A binder for cytidylate kinase has to cope with a site crowded with charged side chains, mixed with exposed hydrophobic patches. Covering such a surface strips water from its polar groups, and the binder has to make up that cost. All structures and binding effects here are computer predictions, with nothing measured.

The target: MRVTISGPIGSGKSTVGKQLAARLSYKFISGGVFFRSLAKDHGMSIEEFNVYAESRPEIDEKQDKMILDFLRDNDNIVLESRLAGWLCVRNGLEAFKIFLNASFNTRVQRVSYRDQNQKTSDMVKVREESEYLRYMKFYGIDYSLTGIYDLVIDTDTLSVEDVVNKIYESIKGKDLC

The starting minibinder, our first baseline: GIREVYAAYVDEVTGDMTPAEFRRTFRSHLKEYARENGIDLTDEDVEYIVLYVQNPDVDDDDEEFLGIVASLFEKLDQ

Modelled complex:
């Protein structure tokens, strides 16, 4: 089975994805690895590659294609990526698509690990606004709409283990909602 | 600070722009804001901010990276 995990910054995607993959005996892949792999293939640091990509829109297209090709060519995977669920839908590729959510305040707290200050709040807010803008303007995707996902979990009051257990049970055909 | 940079950038975003053009436009506004306010950002500082704002799949749970970005956002308030 292919599993995708999406959600905003501070929703727990990577931590949940890693633990879920281990429990399923699946491979875990972070979506960030594809851009880093392209930088490495060009012999550049991530910072150098970010500048290199500034005038080369084909790099963003290649990143999206790498995600989709990875999903096509592999089974028994958990892929953590904001777009992977939508790419599956638009390309007719079967996957169990998960969306992890949390309130703004919870996500700010998880990002800061300490006092919520205006800079951490601005970090979360600017990141979310930039994501929404990119997905809406370039991809025609309203990322706030969760109708494509097989499972949507509000993580505000759940431990990572609770979230992983809920997903695991849903995958095994047991819905205890 | 970063909110002023972002607001100015958003005013220039059009529906026909690519992600590369989003990054280029944001980078330009960031550099202009820093210059206008006498904020000393290195090329690496600029790229950390651009990566954080404009590449949503990069390093959401990397505490070191997020810490660097937080300090740079504080610097923009000078």
């Amino acid at each position: 089975m292919r599993v995708t995990i999406s959600g905003p910054i501070g929703s727990g995607k990577s931590t949940v994805g890693k633990q879920l993959a281990a429990r399923l005996s699946y491979k875990f892949i972070s979506g960030g690895v594809f851009f880093r792999s392209l930088a490495k293939d060009h012999g550049m640091s991530i910072e150098e590659f970010n500048v290199y990509a500034e005038s080369r829109p084909e790099i963003d297209e290649k990143q999206d294609k790498m995600i989709l090709d990875f999903l096509r060519d592999n089974d028994n995977i958990v892929l953590e990526s904001r777009l992977a669920g939508w790419l599956c839908v638009r390309n007719g590729l079967e996957a169990f698509k998960i969306f992890l959510n949390a309130s703004f305040n919870t996500r700010v707290q998880r990002v800061s690990y300490r006092d919520q200050n205006q800079k951490t709040s601005d970090m979360v807010k600017v990141r979310e606004e930039s994501e929404y803008l990119r997905y809406m303007k370039f991809y025609g995707i309203d990322y706030s709409l969760t109708g494509i996902y097989d499972l949507v979990i509000d993580t505000d009051t759940l431990s990572v283990e609770d979230v992983v257990n809920k997903i695991y049970e849903s995958i095994k055909g047991k819905d205890l909602c | 600070g970063i909110r002023e940079v972002y607001a100015a950038y958003v005013d220039e975003v059009t529906g026909d722009m690519t992600p590369a053009e989003f990054r280029r436009t944001f980078r330009s506004h960031l550099k202009e804001y820093a210059r206008e306010n006498g904020i000393d950002l290195t090329d690496e500082d600029v790229e950390y901010i651009v990566l954080y704002v404009q590449n949503p799949d990069v390093d959401d749970d990397d505490e070191e990276f997020l810490g660097i970005v937080a300090s740079l956002f504080e610097k923009l308030d000078q």

Edited positions always belong to the binder. Taken together, F to M at position 22 and N to G at position 55 appear to favor predicted binding. M22 trades phenylalanine's contacts with target R134 and F138 for L133. N55 only grazes the target, whereas the G55 backbone hydrogen-bonds to target R127 and R134. Either edit could be responsible, and both enter the baseline.

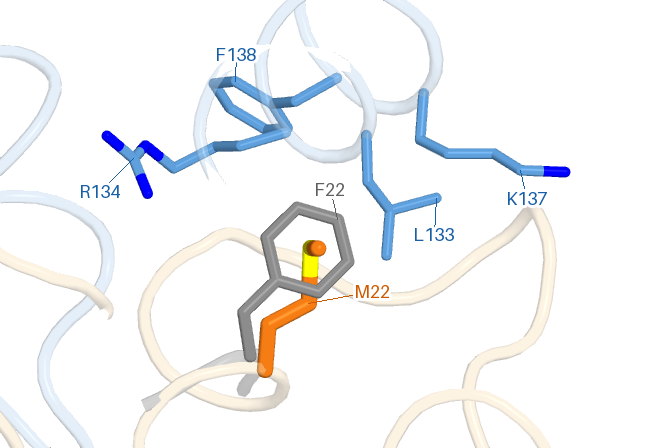
F to M at position 22 near target L133, R134, K137 and F138, with the old side chain gray, the new one orange and the target blue. In every panel, a dashed line is a polar contact in that particular model; the text counts only contacts that most of the models share.

P to F at position 19, L to D at position 51 and D to V at position 60 yield a binder predicted to grip far less firmly than the baseline. F19 stays against target F138, but D51 loses target I46. V60 still touches target I9 while giving up the K13 salt bridge and hydrogen bonds to G10 and S14, a plausible cost.

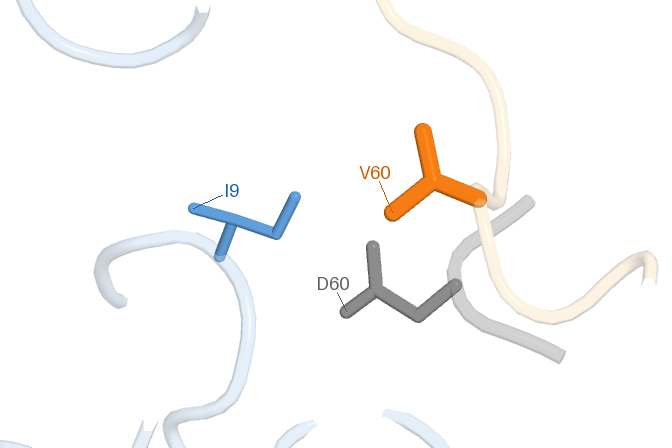
D to V at position 60 beside target I9, with the old binder laid onto the new pose.

With T to S at position 18, G to V at position 55 and V to I at position 58, predicted association is on par with the baseline. S18 loosens from target P57. V55 exchanges backbone hydrogen bonds for contact with target F35, while I58 reaches R36 and bonds to R127 through its backbone. Gains and losses may cancel, and the baseline stays.

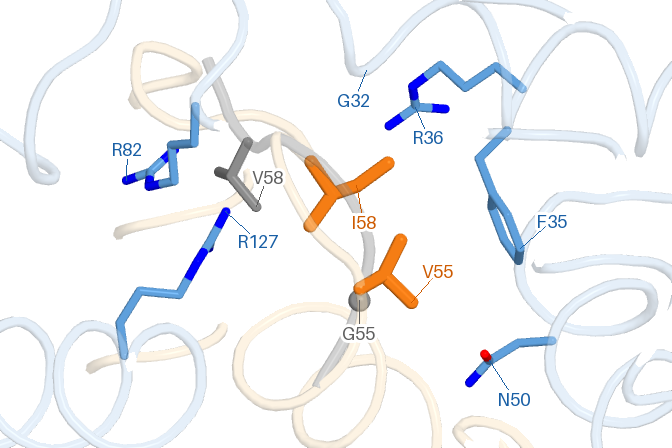
V to I at position 58 and G to V at position 55, near target F35, R36 and R127.

Together, I to V at position 2, G to D at position 15 and Y to F at position 52 appear binding-neutral in the model. V2 keeps target V126, and the D15 backbone bonds to K137. F52 loses tyrosine's hydrogen bond to the target M123 backbone but still lies against I9, M123 and R127, so the hydroxyl looks dispensable.

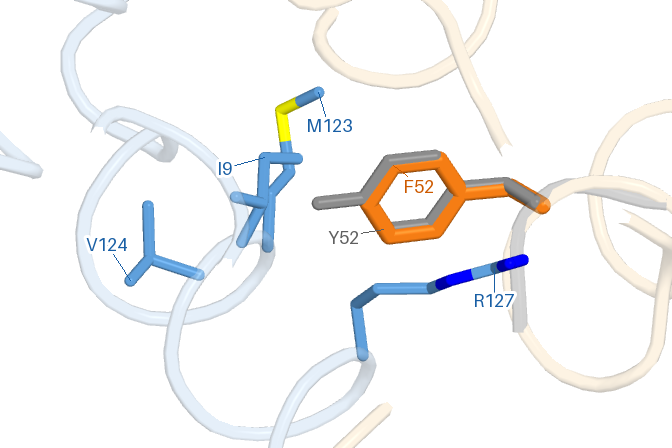
Y to F at position 52, with target I9, M123, V124 and R127.

R to N at position 24 and Y to Q at position 52 give a much weaker predicted grip. N24 preserves arginine's contacts with target E54. Q52 adds a hydrogen bond to target R127 but no longer reaches I9, suggesting that a polar bond cannot replace the ring's broad surface.

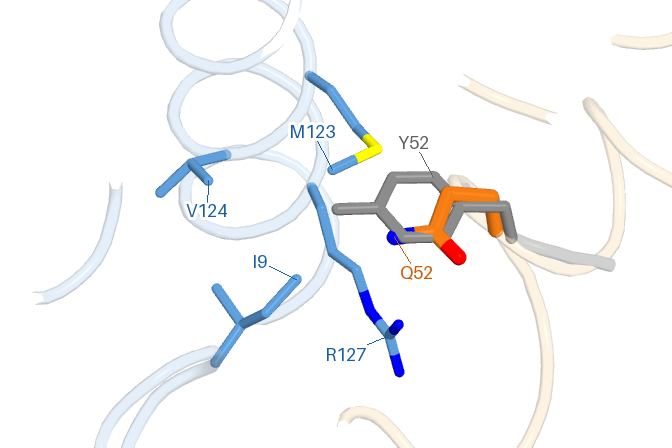
Y to Q at position 52, with target I9, M123, V124 and R127.

For the candidate carrying Y to N at position 52 and D to N at position 61, predicted association is strongly disfavored. N52 keeps only its backbone bond to target R127, leaving I9 and M123 behind. N61 swaps a salt bridge with target K18 for a hydrogen bond to T15. The missing ring is again a suspect, though the lost charge may contribute.

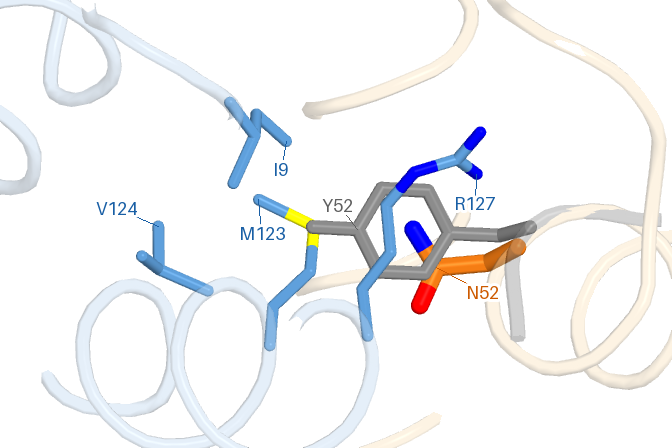
Y to N at position 52, with target I9, M123, V124 and R127.

As a set, D to T at position 60, L to F at position 66 and D to S at position 77 appear to disfavor predicted binding. F66 preserves leucine's contacts with target V111 and M123, while S77 loses the K119 salt bridge. T60, like valine, keeps only target I9. The lysine and backbone groups nearby probably suit a carboxylate better.

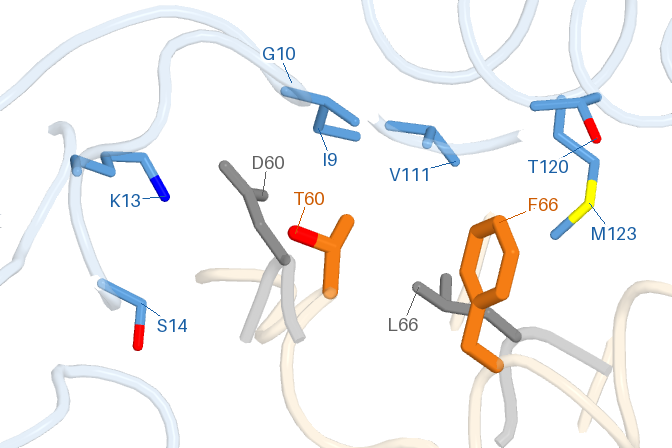
D to T at position 60 and L to F at position 66, near target I9, K13, V111 and M123.

V to P at position 53, P to E at position 56 and F to D at position 73 yield a far poorer predicted grip. The model cannot place this candidate reliably, so its contacts are unknown. The original residues rest against target V126, F35 and M123 respectively. Charging hydrophobic contacts or putting proline in the third helix could each be costly.

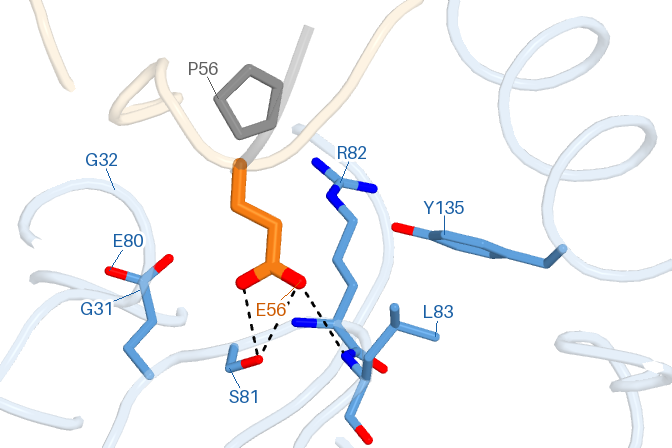
P to E at position 56, with target G31, G32, R82 and Y135.

With R to I at position 3, D to N at position 59 and D to M at position 61, predicted association is disfavored. I3 still touches target D122 but cannot form arginine's salt bridge. N59 loses the hydrogen bond to target S30, and M61 the bridge to K18. Binder D60 also loses hydrogen bonds, so the damage may spread along the acidic loop.

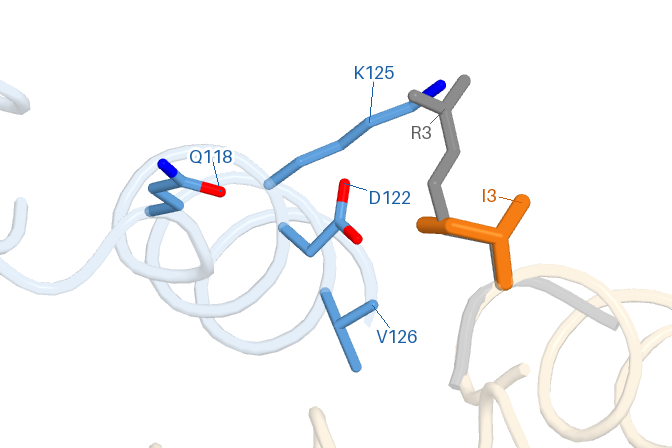
R to I at position 3, near target D122, K125 and V126.

Taken together, R to Y at position 3 and Q to M at position 54 appear neutral for predicted binding. Y3 gives up the target D122 salt bridge but lies along K125 and V126 and hydrogen-bonds to E129. M54 drops the bond to target S130. Arginine therefore seems replaceable at position 3.

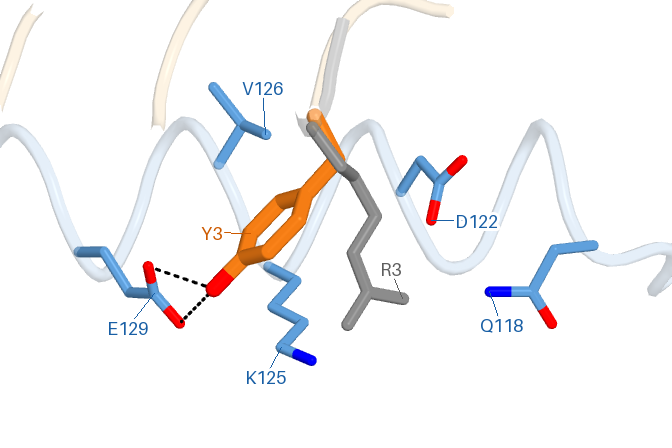
R to Y at position 3, near target D122, K125, V126 and E129.

V to Y at position 53 and D to W at position 60 produce a binder expected to hold far less firmly. No trustworthy arrangement emerges. Bulky rings replace a small residue against target V126 and the carboxylate paired with K13, so crowding and lost charge are both possible causes.

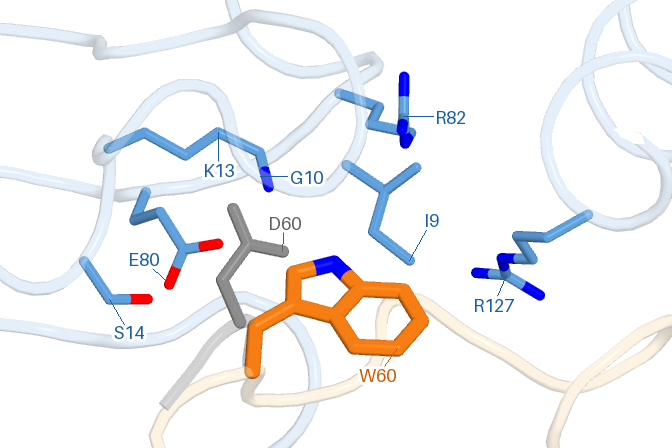
D to W at position 60, with target I9, G10, K13, S14 and R82.

For P to E at position 19, M to R at position 22 and L to F at position 66, predicted association falls below the baseline. E19 gains a salt bridge to target R134 but sits near acidic D60 and D64 on the target. R22 leaves target L133 and approaches the positive R134, while F66 adds I9. Repulsion may outweigh the gains.

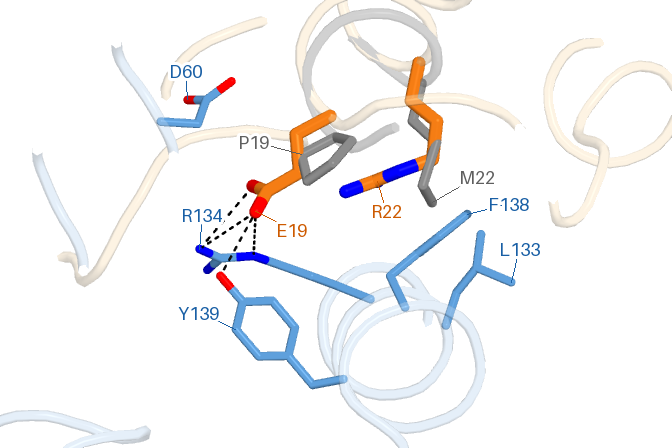
P to E at position 19 and M to R at position 22, near target D60, L133, R134 and F138.

Paired, Q to M at position 54 and L to F at position 66 appear binding-neutral in the model. M54 again loses the target S130 bond, and F66 keeps M123 while shifting from V111 to I9. This suggests that F66 is not the main problem in the weaker candidates carrying it.

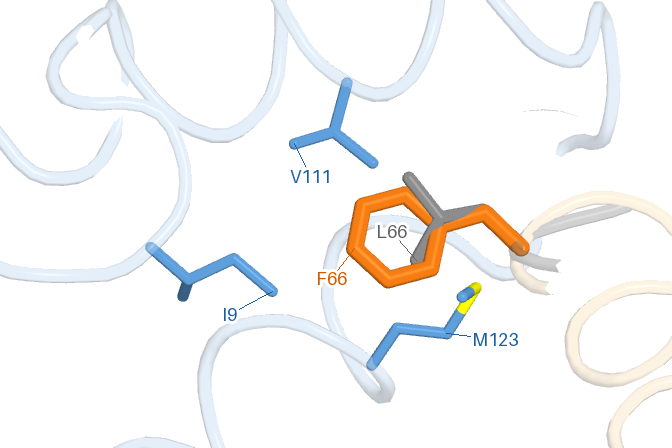
L to F at position 66, with target I9, V111 and M123.

Y to R at position 6 and D to T at position 59 give a looser predicted grip. R6 gains a salt bridge with target E129 and still hydrogen-bonds to S130, but no longer lies against that serine. T59 loses the bond to target S30. The new ion pair apparently fails to compensate.

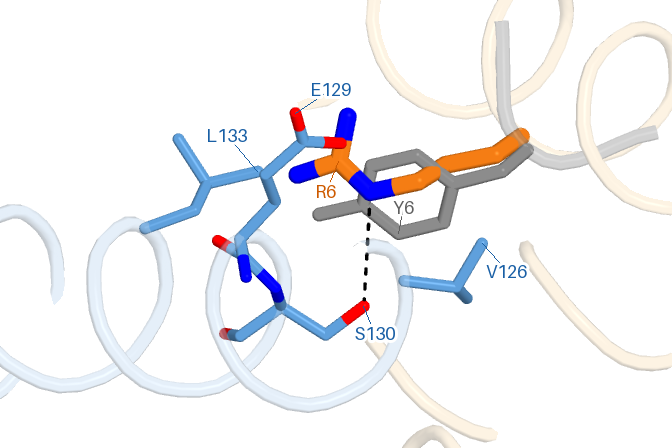
Y to R at position 6, near target V126, E129, S130 and L133.

With R to E at position 23 and D to R at position 77, predicted association matches the baseline. The salt bridges to target D60 and K119 disappear, and E23 hydrogen-bonds to target N50 despite the nearby acid E54. These bridges seem to contribute little.

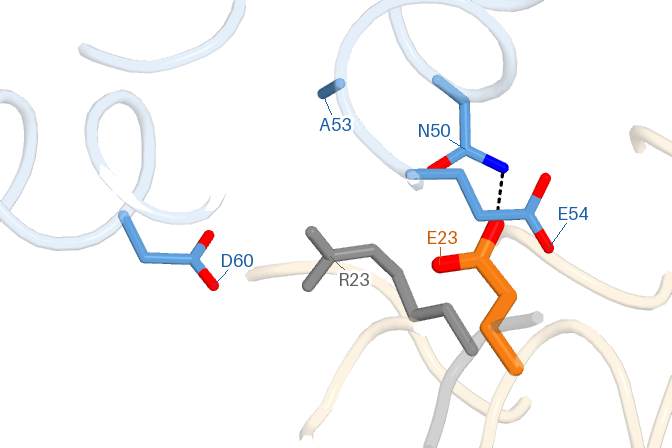
R to E at position 23, near target N50, E54 and D60.

Together, P to Q at position 19, E to D at position 47 and A to G at position 70 appear to favor predicted binding. Q19 keeps proline's contacts with target D60 and F138. Binder D47 retains target V51 but withdraws from target E47 and N50, perhaps easing repulsion between acids. G70 trades contact with target Y113 and M123 for a backbone bond to N117. Their shares are unresolved, and all three join the baseline.

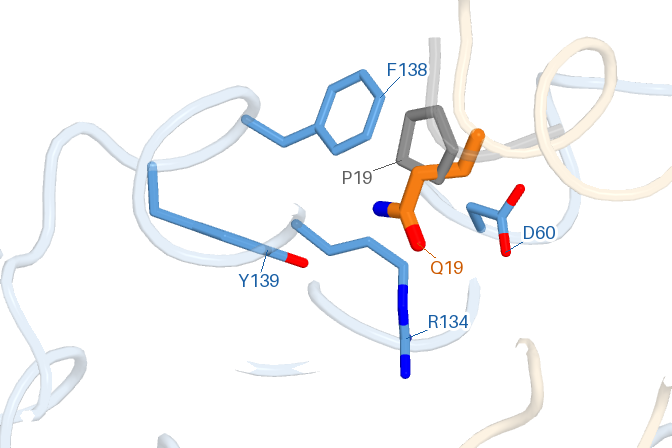
P to Q at position 19, near target D60, R134, F138 and Y139.

G to S at position 55 and V to I at position 58 yield a binder predicted to grip just as firmly as this new baseline. S55 preserves the backbone bonds to target R127 and R134, and I58 rests more fully against R127. Glycine is apparently not essential here.

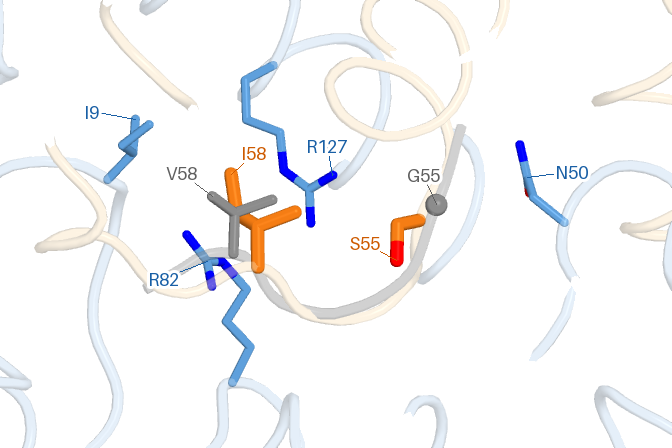
G to S at position 55 and V to I at position 58, near target N50, R82 and R127.

For I to V at position 2 and E to R at position 74, predicted association is on par with the baseline. V2 keeps target V126 but loses D122. R74 stays against target K119 and replaces the N117 hydrogen bond with a D115 salt bridge, seemingly an even exchange.

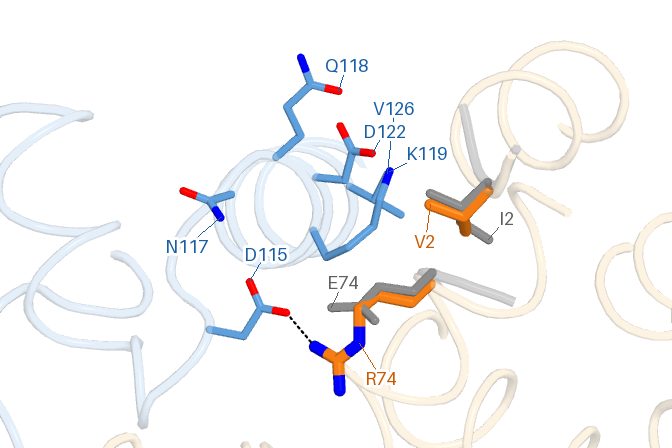
E to R at position 74 and I to V at position 2, near target D115, N117, K119 and V126.

The best design overall carries Q19, M22, D47, G55 and G70. It is predicted to bind far better than the start, with a confidently modelled interface.

Its sequence: GIREVYAAYVDEVTGDMTQAEMRRTFRSHLKEYARENGIDLTDEDVDYIVLYVQGPDVDDDDEEFLGIVGSLFEKLDQ

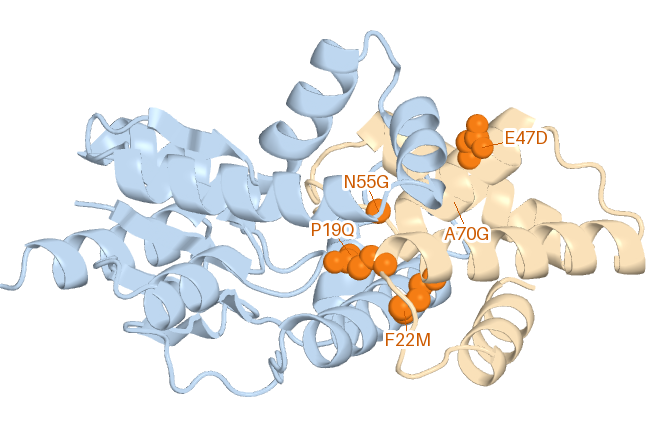
The final complex, with the target pale blue, the binder pale orange and side chains that differ from the start as orange spheres.

Since the edits come in groups, advice on single positions is inference. The predictions favor an aromatic ring at binder position 52, tyrosine or phenylalanine, against target I9, M123 and R127. They also favor keeping binder D59, D60 and D61, which face target R36, the G10 to S14 stretch and K18. Every candidate altering that acidic loop scores a weaker predicted association.

Around this core, the predictions favor retaining binder Y6 and V53 against target V126, P56 against F35, M22 against L133, and hydrophobic residues at 66 and 73 against M123. Small residues at 55 suit its backbone bonds to the target's arginines, although valine is tolerated. Binder positions 2, 3, 23, 54, 58, 74 and 77 allow some variation. The things to avoid are polar replacements for the ring at 52, proline or bulk at 53, charges on hydrophobic contacts, and new salt bridges that bring like charges together at 19 and 22.